The starting design was an antibody Fv that sat against a chorismate mutase from a Spirochaetales bacterium, with its light chain (LC) on a largely helical patch and the CDR-H3 loop of its heavy chain (HC) reaching toward a neighboring strand.

Target: MESRVVAIRGAIQIAEDSCTAIGEATGRLFHAICMANTLLEEEMISIMFSLTPDLKSMNPATALRRNYPSIMVPLFCTQEAVIEGMLPRTIRVIIHCYSTREEIKHIYLDGAATLRRDLENNYS

Starting design: VH: QVHLVQSGAEVKEPGSSVTVSCKASGGSLDTSFVSWVRQAPGQGLEWMGGIIPIFGTATSAQRFQGRVTFTADESTTTVYMDLSSLRSDDTAVYYCARIEVEIQGNFVTGLSSSLESWGQGTLVTVSS VL: EIVMTQSPATLSLSSGERATLSCRASRSLLFALAWYQQKPGQAPRLLIYDISKRATGFSARFAGSGSGTEFTLTISSLQSEDSAIYYCQQLYLRRPSTFGQGTKVEIK

Computed backbone of the complex, before any changes:
């Protein structure tokens, strides 16, 4: 099967705005995505995070680099717009990577599991 | 605690096949990752492959592809390794080992901490 | 296949000394690195998983560290019961796994 560029999404909701909570949650989310999709670093193109505005204590990209000091994949982080009804205290990520797999698994942890309501992106 | 008990030692002729069983007591293996690891006399560890019985999916080391099969019974309390076309350099102690996994949907998302155990090992001797 | 290379082959130290065991992977590993201890005549035991998480039943004297392609197992104060062969393993459950060739730790 030919290698193609795919995008893998993930999210996690945390209980509080602290460096410890953001650091641990970022690590859990990234680990789960990589485990479920069997990703090697060399397959990744970019890792892009977003934070809801109520999370200010730490940049998830910094947290990830702290957990994986040798990581070479470009990292980026942005702040989400304030939208009525948005899920609070949420870290989101998108990973662009090369893949030969037909099925990819998007990962939604803790309170972010409510974001899985759209099953159109999950055939299995 | 889940304990793993393996089938007994075997002496085999070159070209034949062997099946080593690994039976769990105190629980099932359905949410475990079960590895098969062998160790030739005086040598290091060699990973042969593994299975996650709840998914029925198996992965094998490239060196053994075409010769090895990993299966589990319906109750997922016993897993099997079948190795065919035996040669003298297949003489080794064969271990099964389990680690509990965290699952979301149809995917493993992590290892479940310290739930790890090894079978006692099965000596397979391939005579010349 | 990801090749795991361990050094040194044998590490001979006195009781109480700090032991440092090295493991190098042929490709960058994010987290999927484990260490095992094997004593003569016994099955291996999981010692460290996910680079630095210690398995139940092992003292805090054992610490795993590293990132990318370079990983280390440290035993901070070597005791007689630590005499064993130590293996590193890369373990992605849906990819073929590999062990290093082992490092034998001996007490003088």
């Amino acid at each position: 099967m030919e290698s193609r560029v795919v995008a893998i999404r993930g999210a996690i909701q945390i209980a509080e705005d602290s460096c410890t909570a953001i650091g641990e949650a970022t690590g859990r989310l990234f680990h789960a995505i990589c485990m479920a999709n069997t990703l090697l670093e060399e397959e990744m193109i970019s890792i892009m995070f977003s934070l809801t505005p109520d999370l200010k204590s730490m940049n998830p990209a910094t947290a990830l680099r702290r957990n994986y000091p040798s990581i070479m994949v470009p990292l980026f982080c942005t702040q989400e717009a304030v939208i009525e009804g948005m899920l609070p205290r949420t870290i989101r990520v998108i990973i662009h990577c090369y893949s030969t797999r037909e099925e990819i698994k998007h990962i939604y942890l803790d309170g972010a599991a409510t974001l899985r309501r759209d099953l159109e992106n999950n055939y299995s | 605690q889940v304990h793993l008990v393996q089938s007994g030692a075997e002496v085999k002729e070159p070209g034949s096949s062997v099946t080593v069983s690994c039976k769990a007591s105190g629980g099932s293996l359905d949410t475990s990752f079960v590895s098969w690891v062998r160790q030739a006399p005086g040598q290091g560890l060699e990973w042969m492959g593994g299975i996650i019985p709840i998914f029925g999916t198996a992965t094998s080391a490239q060196r053994f592809q075409g010769r090895v099969t990993f299966t589990a019974d319906e109750s997922t309390t016993t897993v099997y390794m079948d190795l065919s076309s035996l040669r003298s350099d297949d003489t080794a102690v064969y271990y099964c080992a389990r680690i509990e996994v965290e699952i979301q949907g149809n995917f493993v998302t992590g290892l479940s901490s310290s739930l790890e155990s090894w079978g006692q090992g099965t000596l397979v001797t391939v005579s010349s | 296949e990801i090749v795991m290379t361990q050094s040194p082959a044998t590490l001979s130290l006195s009781s109480g000394e700090r032991a440092t065991l090295s493991c190098r992977a042929s490709r960058s590993l994010l987290f999927a690195l484990a260490w095992y201890q094997q004593k003569p005549g016994q099955a291996p035991r999981l010692l460290i998983y996910d680079i630095s998480k210690r398995a139940t039943g092992f003292s805090a004297r054992f610490a795993g560290s590293g990132s990318g392609t370079e990983f280390t197992l440290t035993i901070s104060s070597l005791q007689s019961e630590d005499s064993a062969i130590y293996y590193c393993q890369q373990l992605y459950l849906r990819r073929p796994s590999t062990f290093g060739q082992g490092t034998k730790v001996e007490i003088k």

Binder residues carry HC or LC; all others are the target's. Numbering is sequential along each chain. Structures and binding effects were all predicted by computation, not measured.

LC Leu30 and LC Phe31 lay in a patch formed by Phe30, His31, Cys34, Met35 and Tyr68, and LC Asp50 hydrogen-bonded to His31. LC Arg95 formed a salt bridge with Glu43, bonded to the Thr38 backbone and leaned on Leu40, while HC Phe107 rested against Lys105. Each mutant was compared with the parent sequence, the best design up to that point.

The first mutant combined LC S28Y, L30H and F31Y and was predicted to weaken binding greatly. The original residues had supplied a hydrogen bond to Glu41 and nonpolar contact around Cys34. Bulkier or more polar replacements may have fitted badly, but no reliable pose emerged to confirm it.

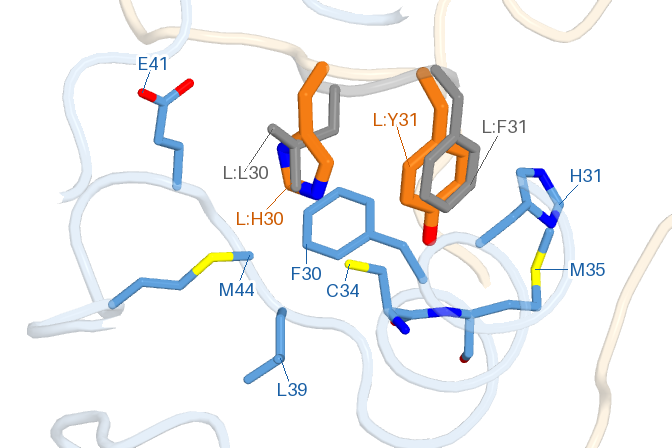
LC L30H and F31Y near target Phe30, His31 and Cys34, with old side chains gray, new ones orange and the target blue. Each close-up shows one of several predicted models, with close polar atoms joined by dashes; the text goes by what most predictions agree on, which may be fewer bonds.

HC V108G and T109I with LC Y92N gave a far poorer predicted binder. HC Thr109 had touched Ala32, and LC Tyr92 had touched Leu40. This mutant could not be placed with confidence either, leaving the cause open.

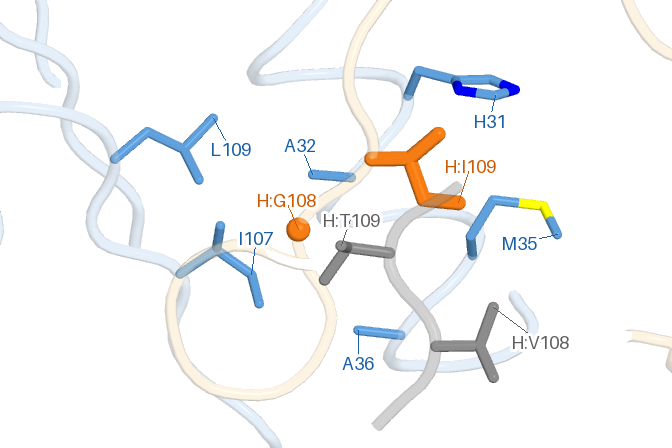
HC T109I and V108G near target Ala32, Met35 and Ala36.

LC S28M with R94K was predicted to be deleterious. LC Met28 lost the serine's hydrogen bond to Glu41, a plausible cost. LC Lys94 kept the contact with Thr38 and no longer crowded the positive Arg101, but LC Arg95 now did.

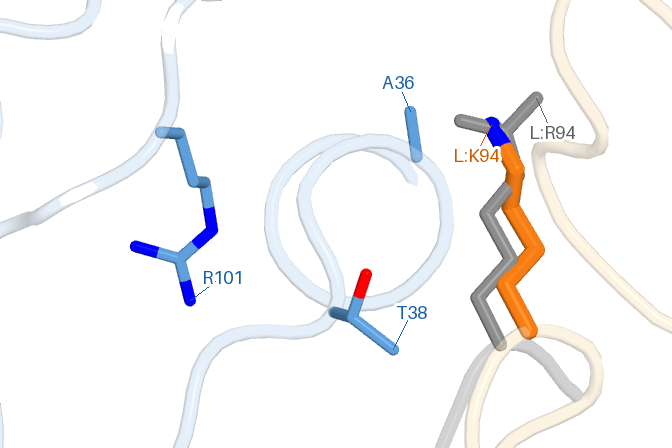
LC R94K near target Thr38 and Arg101.

With HC N106L and LC F31R and D50E, binding became much less likely, by the model. The mutations put a charge where a ring had met Cys34 and Met35, and lengthened the partner of His31. Either could have hurt, though the new pose was too uncertain to tell.

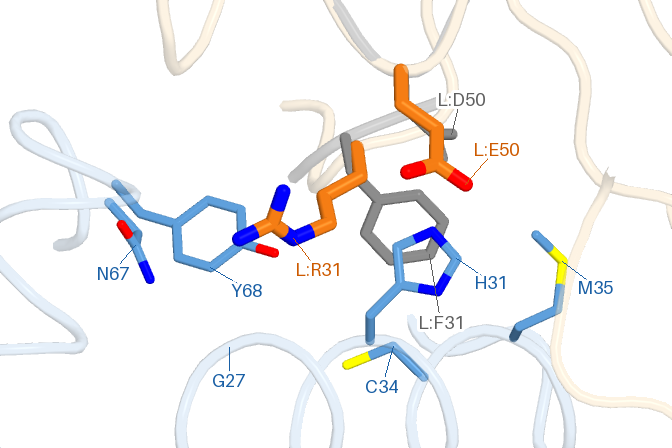
LC F31R and D50E, overlaid on the parent's pose, near target His31, Cys34 and Met35.

HC F107W with LC D50T and R95T was predicted to destabilize the complex severely. The tryptophan added contact with Ala36, but the threonines gave up the hydrogen bonds to His31 and Thr38 and the Glu43 salt bridge. Those polar losses probably dominated.

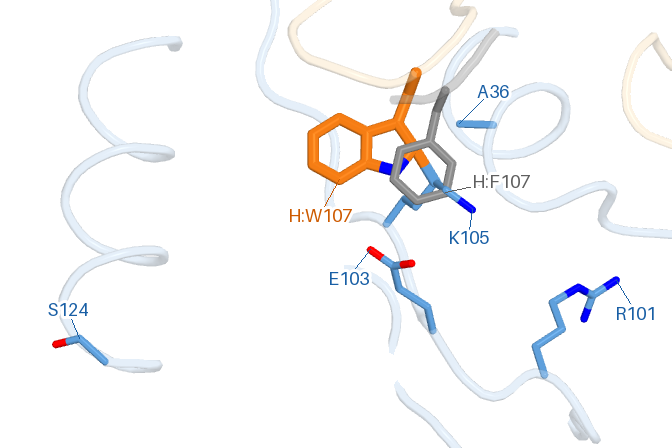
HC F107W near target Ala36, Glu103 and Lys105.

LC L30F with R94E was predicted to strengthen binding, and became the parent sequence. The larger ring left Cys34 but reached the hydrophobic Met44 and Ile71. The charge reversal replaced an arginine close to Arg101 with a glutamate that paired with Lys105. Either mutation could have accounted for the gain.

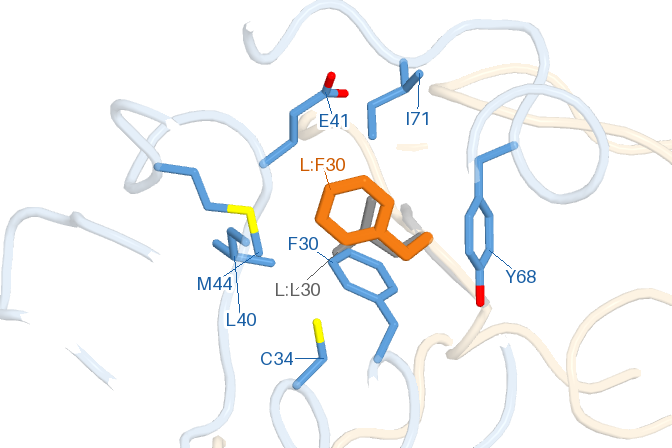
LC L30F among target Phe30, Met44, Tyr68 and Ile71.

HC F107Y with LC L93P made a better predicted binder, and both were carried forward. The tyrosine stayed on Lys105, met Ile107 and offered a hydroxyl to bond with Glu103. The proline kept contact with Met35, while its neighbor LC Tyr92 shifted from Leu40 onto Cys34 and Met35, perhaps because the loop had stiffened.

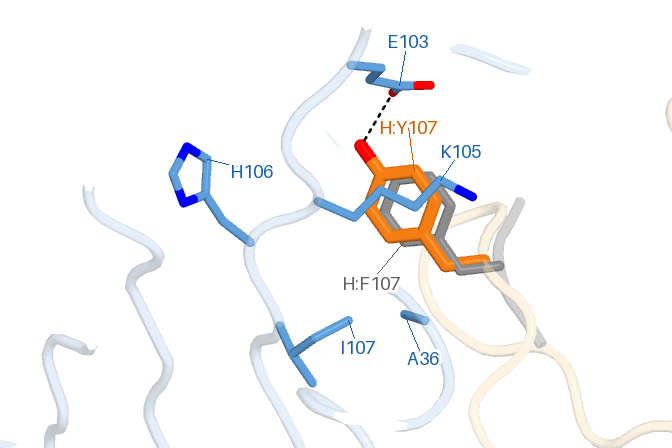
HC F107Y near target Glu103, Lys105 and Ile107.

HC I103E and T109I with LC R95M were predicted to be strongly deleterious. HC position 103 remained off the target, and HC Ile109 preserved the threonine's contacts. Methionine, however, could not replace arginine's bonds to Glu43 and the Thr38 backbone, making it the likeliest cause.

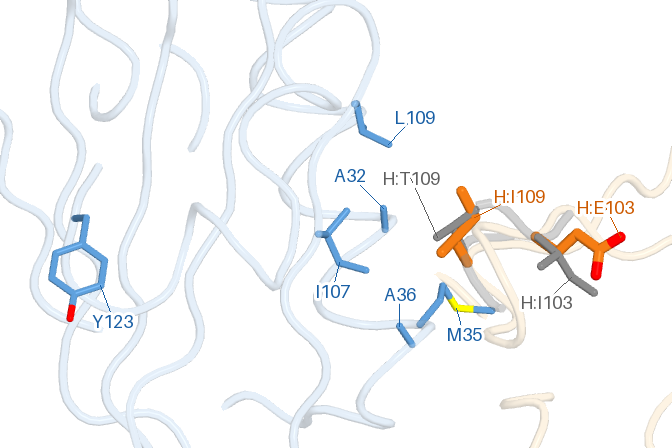
HC T109I and I103E with target Ala32, Met35 and Ile107.

A large predicted weakening of binding followed HC V108Y with LC E94L and R95V. The tyrosine bonded to the Met35 backbone, where valine's main chain had bonded to Ala36. The nonpolar LC residues abandoned the salt bridges to Lys105 and Glu43, which apparently outweighed contacts gained elsewhere.

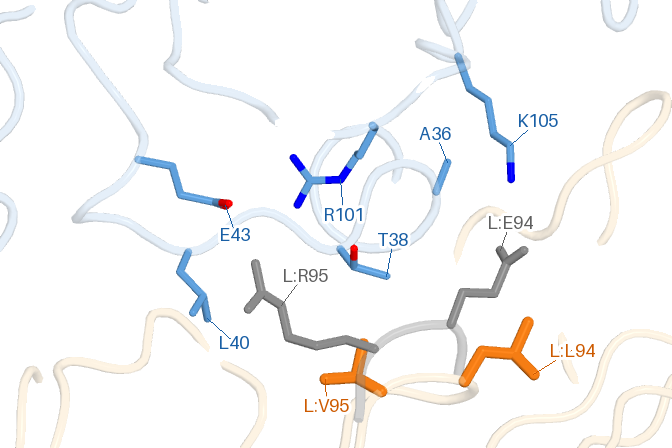
LC R95V and E94L near target Thr38, Glu43 and Lys105.

The mutant carrying HC Y107K and L111R was less likely to bind, by the model. The lysine found the His106 backbone but lost Glu103 and Ile107, and the arginine only grazed His31 and Met35. A positive side chain beside Lys105 may also have been unwelcome.

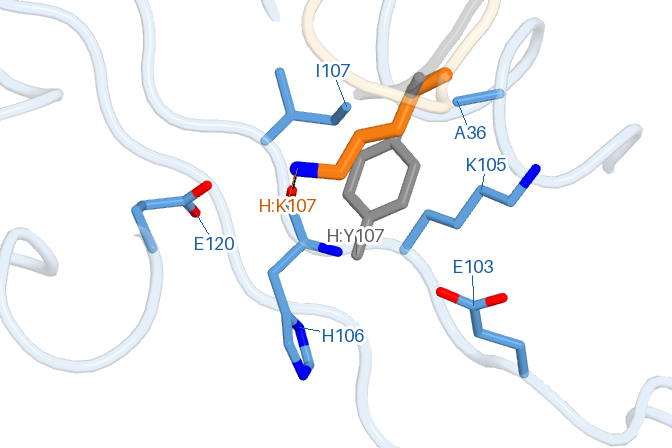
HC Y107K near target Glu103, Lys105 and His106.

HC T109D with G110M was predicted to destabilize the complex greatly. The methionine gained Met35, but the aspartate lost Ala32 and the main-chain bond to His31. Neighboring bonds to Glu103 and Ala36 vanished too, suggesting that the loop had been displaced.

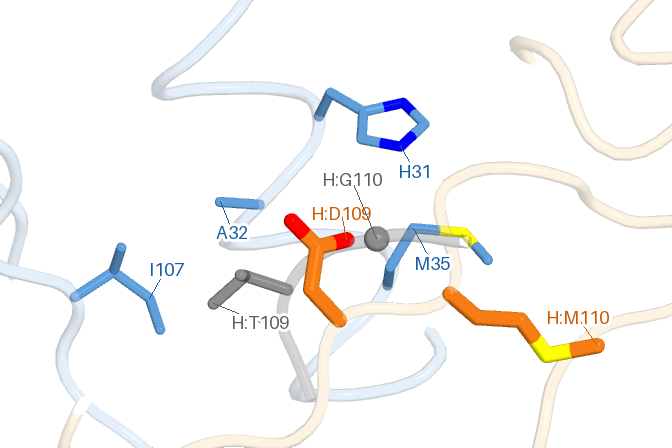
HC T109D and G110M near target His31, Ala32 and Met35.

LC D50H with R95N produced a much poorer predicted binder. The histidine scarcely reached His31, and the short, neutral asparagine touched only Thr38. Polarity alone seemed insufficient to replace the original charged side chains.

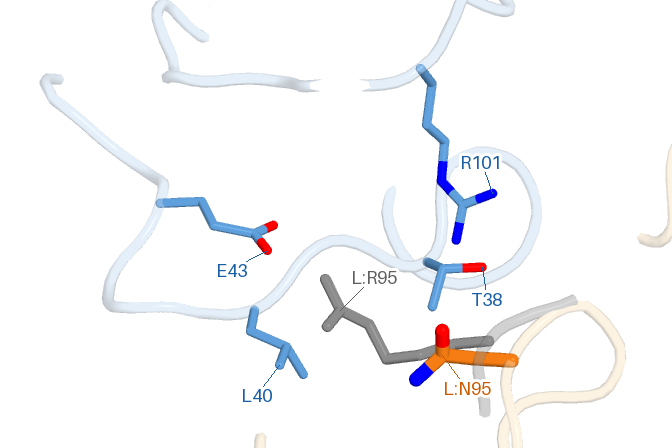
LC R95N near target Thr38, Leu40 and Glu43.

For HC T109Y with LC E94V, the predicted effect was heavily deleterious. The tyrosine still touched Ala32 but lost the main-chain bond to His31, possibly through its bulk. The valine removed the Lys105 salt bridge and offered no lasting contact in return.

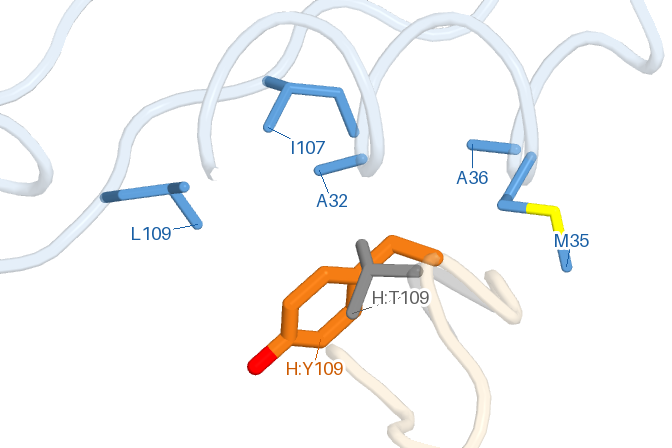
HC T109Y near target Ala32, Met35 and Ile107.

HC T109I and S113G with LC A32Q were predicted to stabilize the complex, giving a new parent sequence. Isoleucine, branched like threonine, kept the His31 and Ala32 contacts, so it probably had not caused the earlier setbacks. The glycine stayed off the target, and the glutamine merely brushed Leu39 and Leu40. The benefit may have been indirect: LC Phe30 gained Cys34, LC Phe31 regained Tyr68, and HC Gln104 bonded to the Tyr108 backbone.

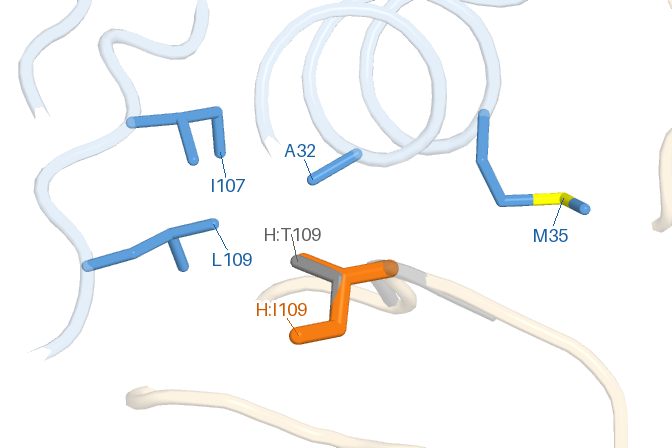
HC T109I near target Ala32, Met35 and Ile107.

HC L111I with LC S28L and R95L was predicted to weaken binding sharply. The isoleucine held on to Met35, but the leucines could only touch Glu41 and Thr38, where the old residues had made hydrogen bonds. The Glu43 salt bridge disappeared again as well.

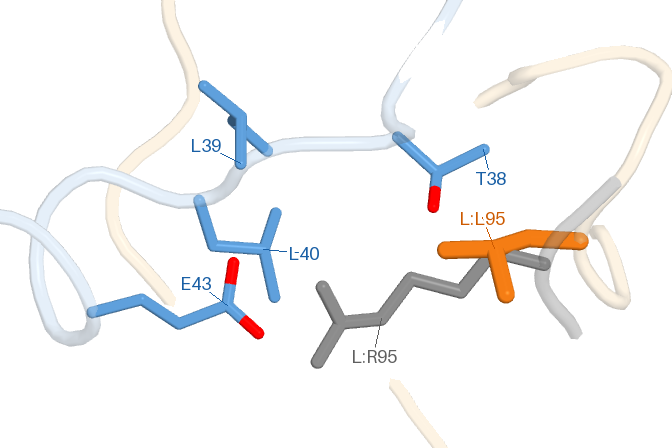
LC R95L near target Thr38, Leu40 and Glu43.

HC Y107F with LC F31L and Y92K left binding far less likely, by the model. Removing the hydroxyl cost the bond to Glu103, and both LC replacements lost Cys34 and Met35. That hydrophobic surface seemed better served by aromatic rings.

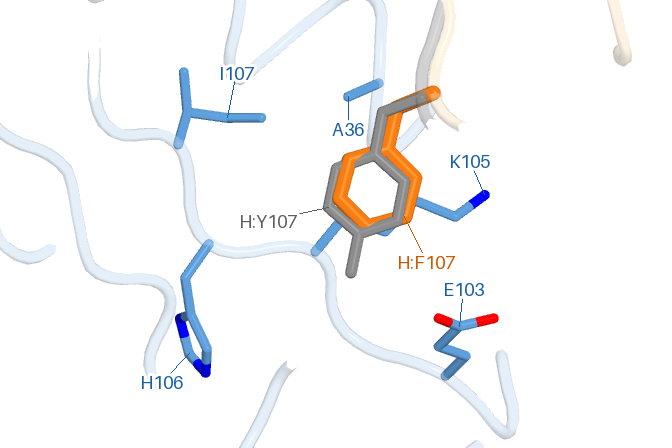
HC Y107F near target Glu103, Lys105 and Ile107.

The best design overall carried HC F107Y, T109I and S113G with LC L30F, A32Q, L93P and R94E. It was a far better predicted binder than the start, with a confidently modelled interface.

Final design: VH: QVHLVQSGAEVKEPGSSVTVSCKASGGSLDTSFVSWVRQAPGQGLEWMGGIIPIFGTATSAQRFQGRVTFTADESTTTVYMDLSSLRSDDTAVYYCARIEVEIQGNYVIGLSGSLESWGQGTLVTVSS VL: EIVMTQSPATLSLSSGERATLSCRASRSLFFQLAWYQQKPGQAPRLLIYDISKRATGFSARFAGSGSGTEFTLTISSLQSEDSAIYYCQQLYPERPSTFGQGTKVEIK

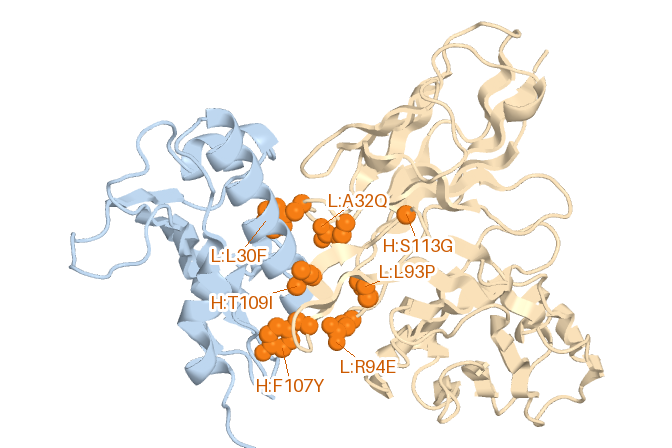
The whole final complex, with the target pale blue, the binder pale orange and side chains that differ from the start as orange spheres.

Because mutations always came in groups, individual contributions remained inferences. The predictions favored an aromatic core, with LC Phe30 reaching Met44 and Ile71, and LC Phe31 and LC Tyr92 covering Cys34 and Met35. Around it they favored matched polar partners: LC Arg95 for Glu43 and the Thr38 backbone, LC Glu94 for Lys105, LC Asp50 for His31, LC Ser28 for Glu41 and HC Tyr107 for Glu103. HC position 109 suited a compact, branched side chain against Ala32.

The predictions disfavored charge or a large ring at HC position 109, positive charge at HC position 107 or LC position 94, and trading away the polar partners or aromatic core. Most consistently, they favored keeping LC Arg95: every mutant that replaced it was a far poorer predicted binder.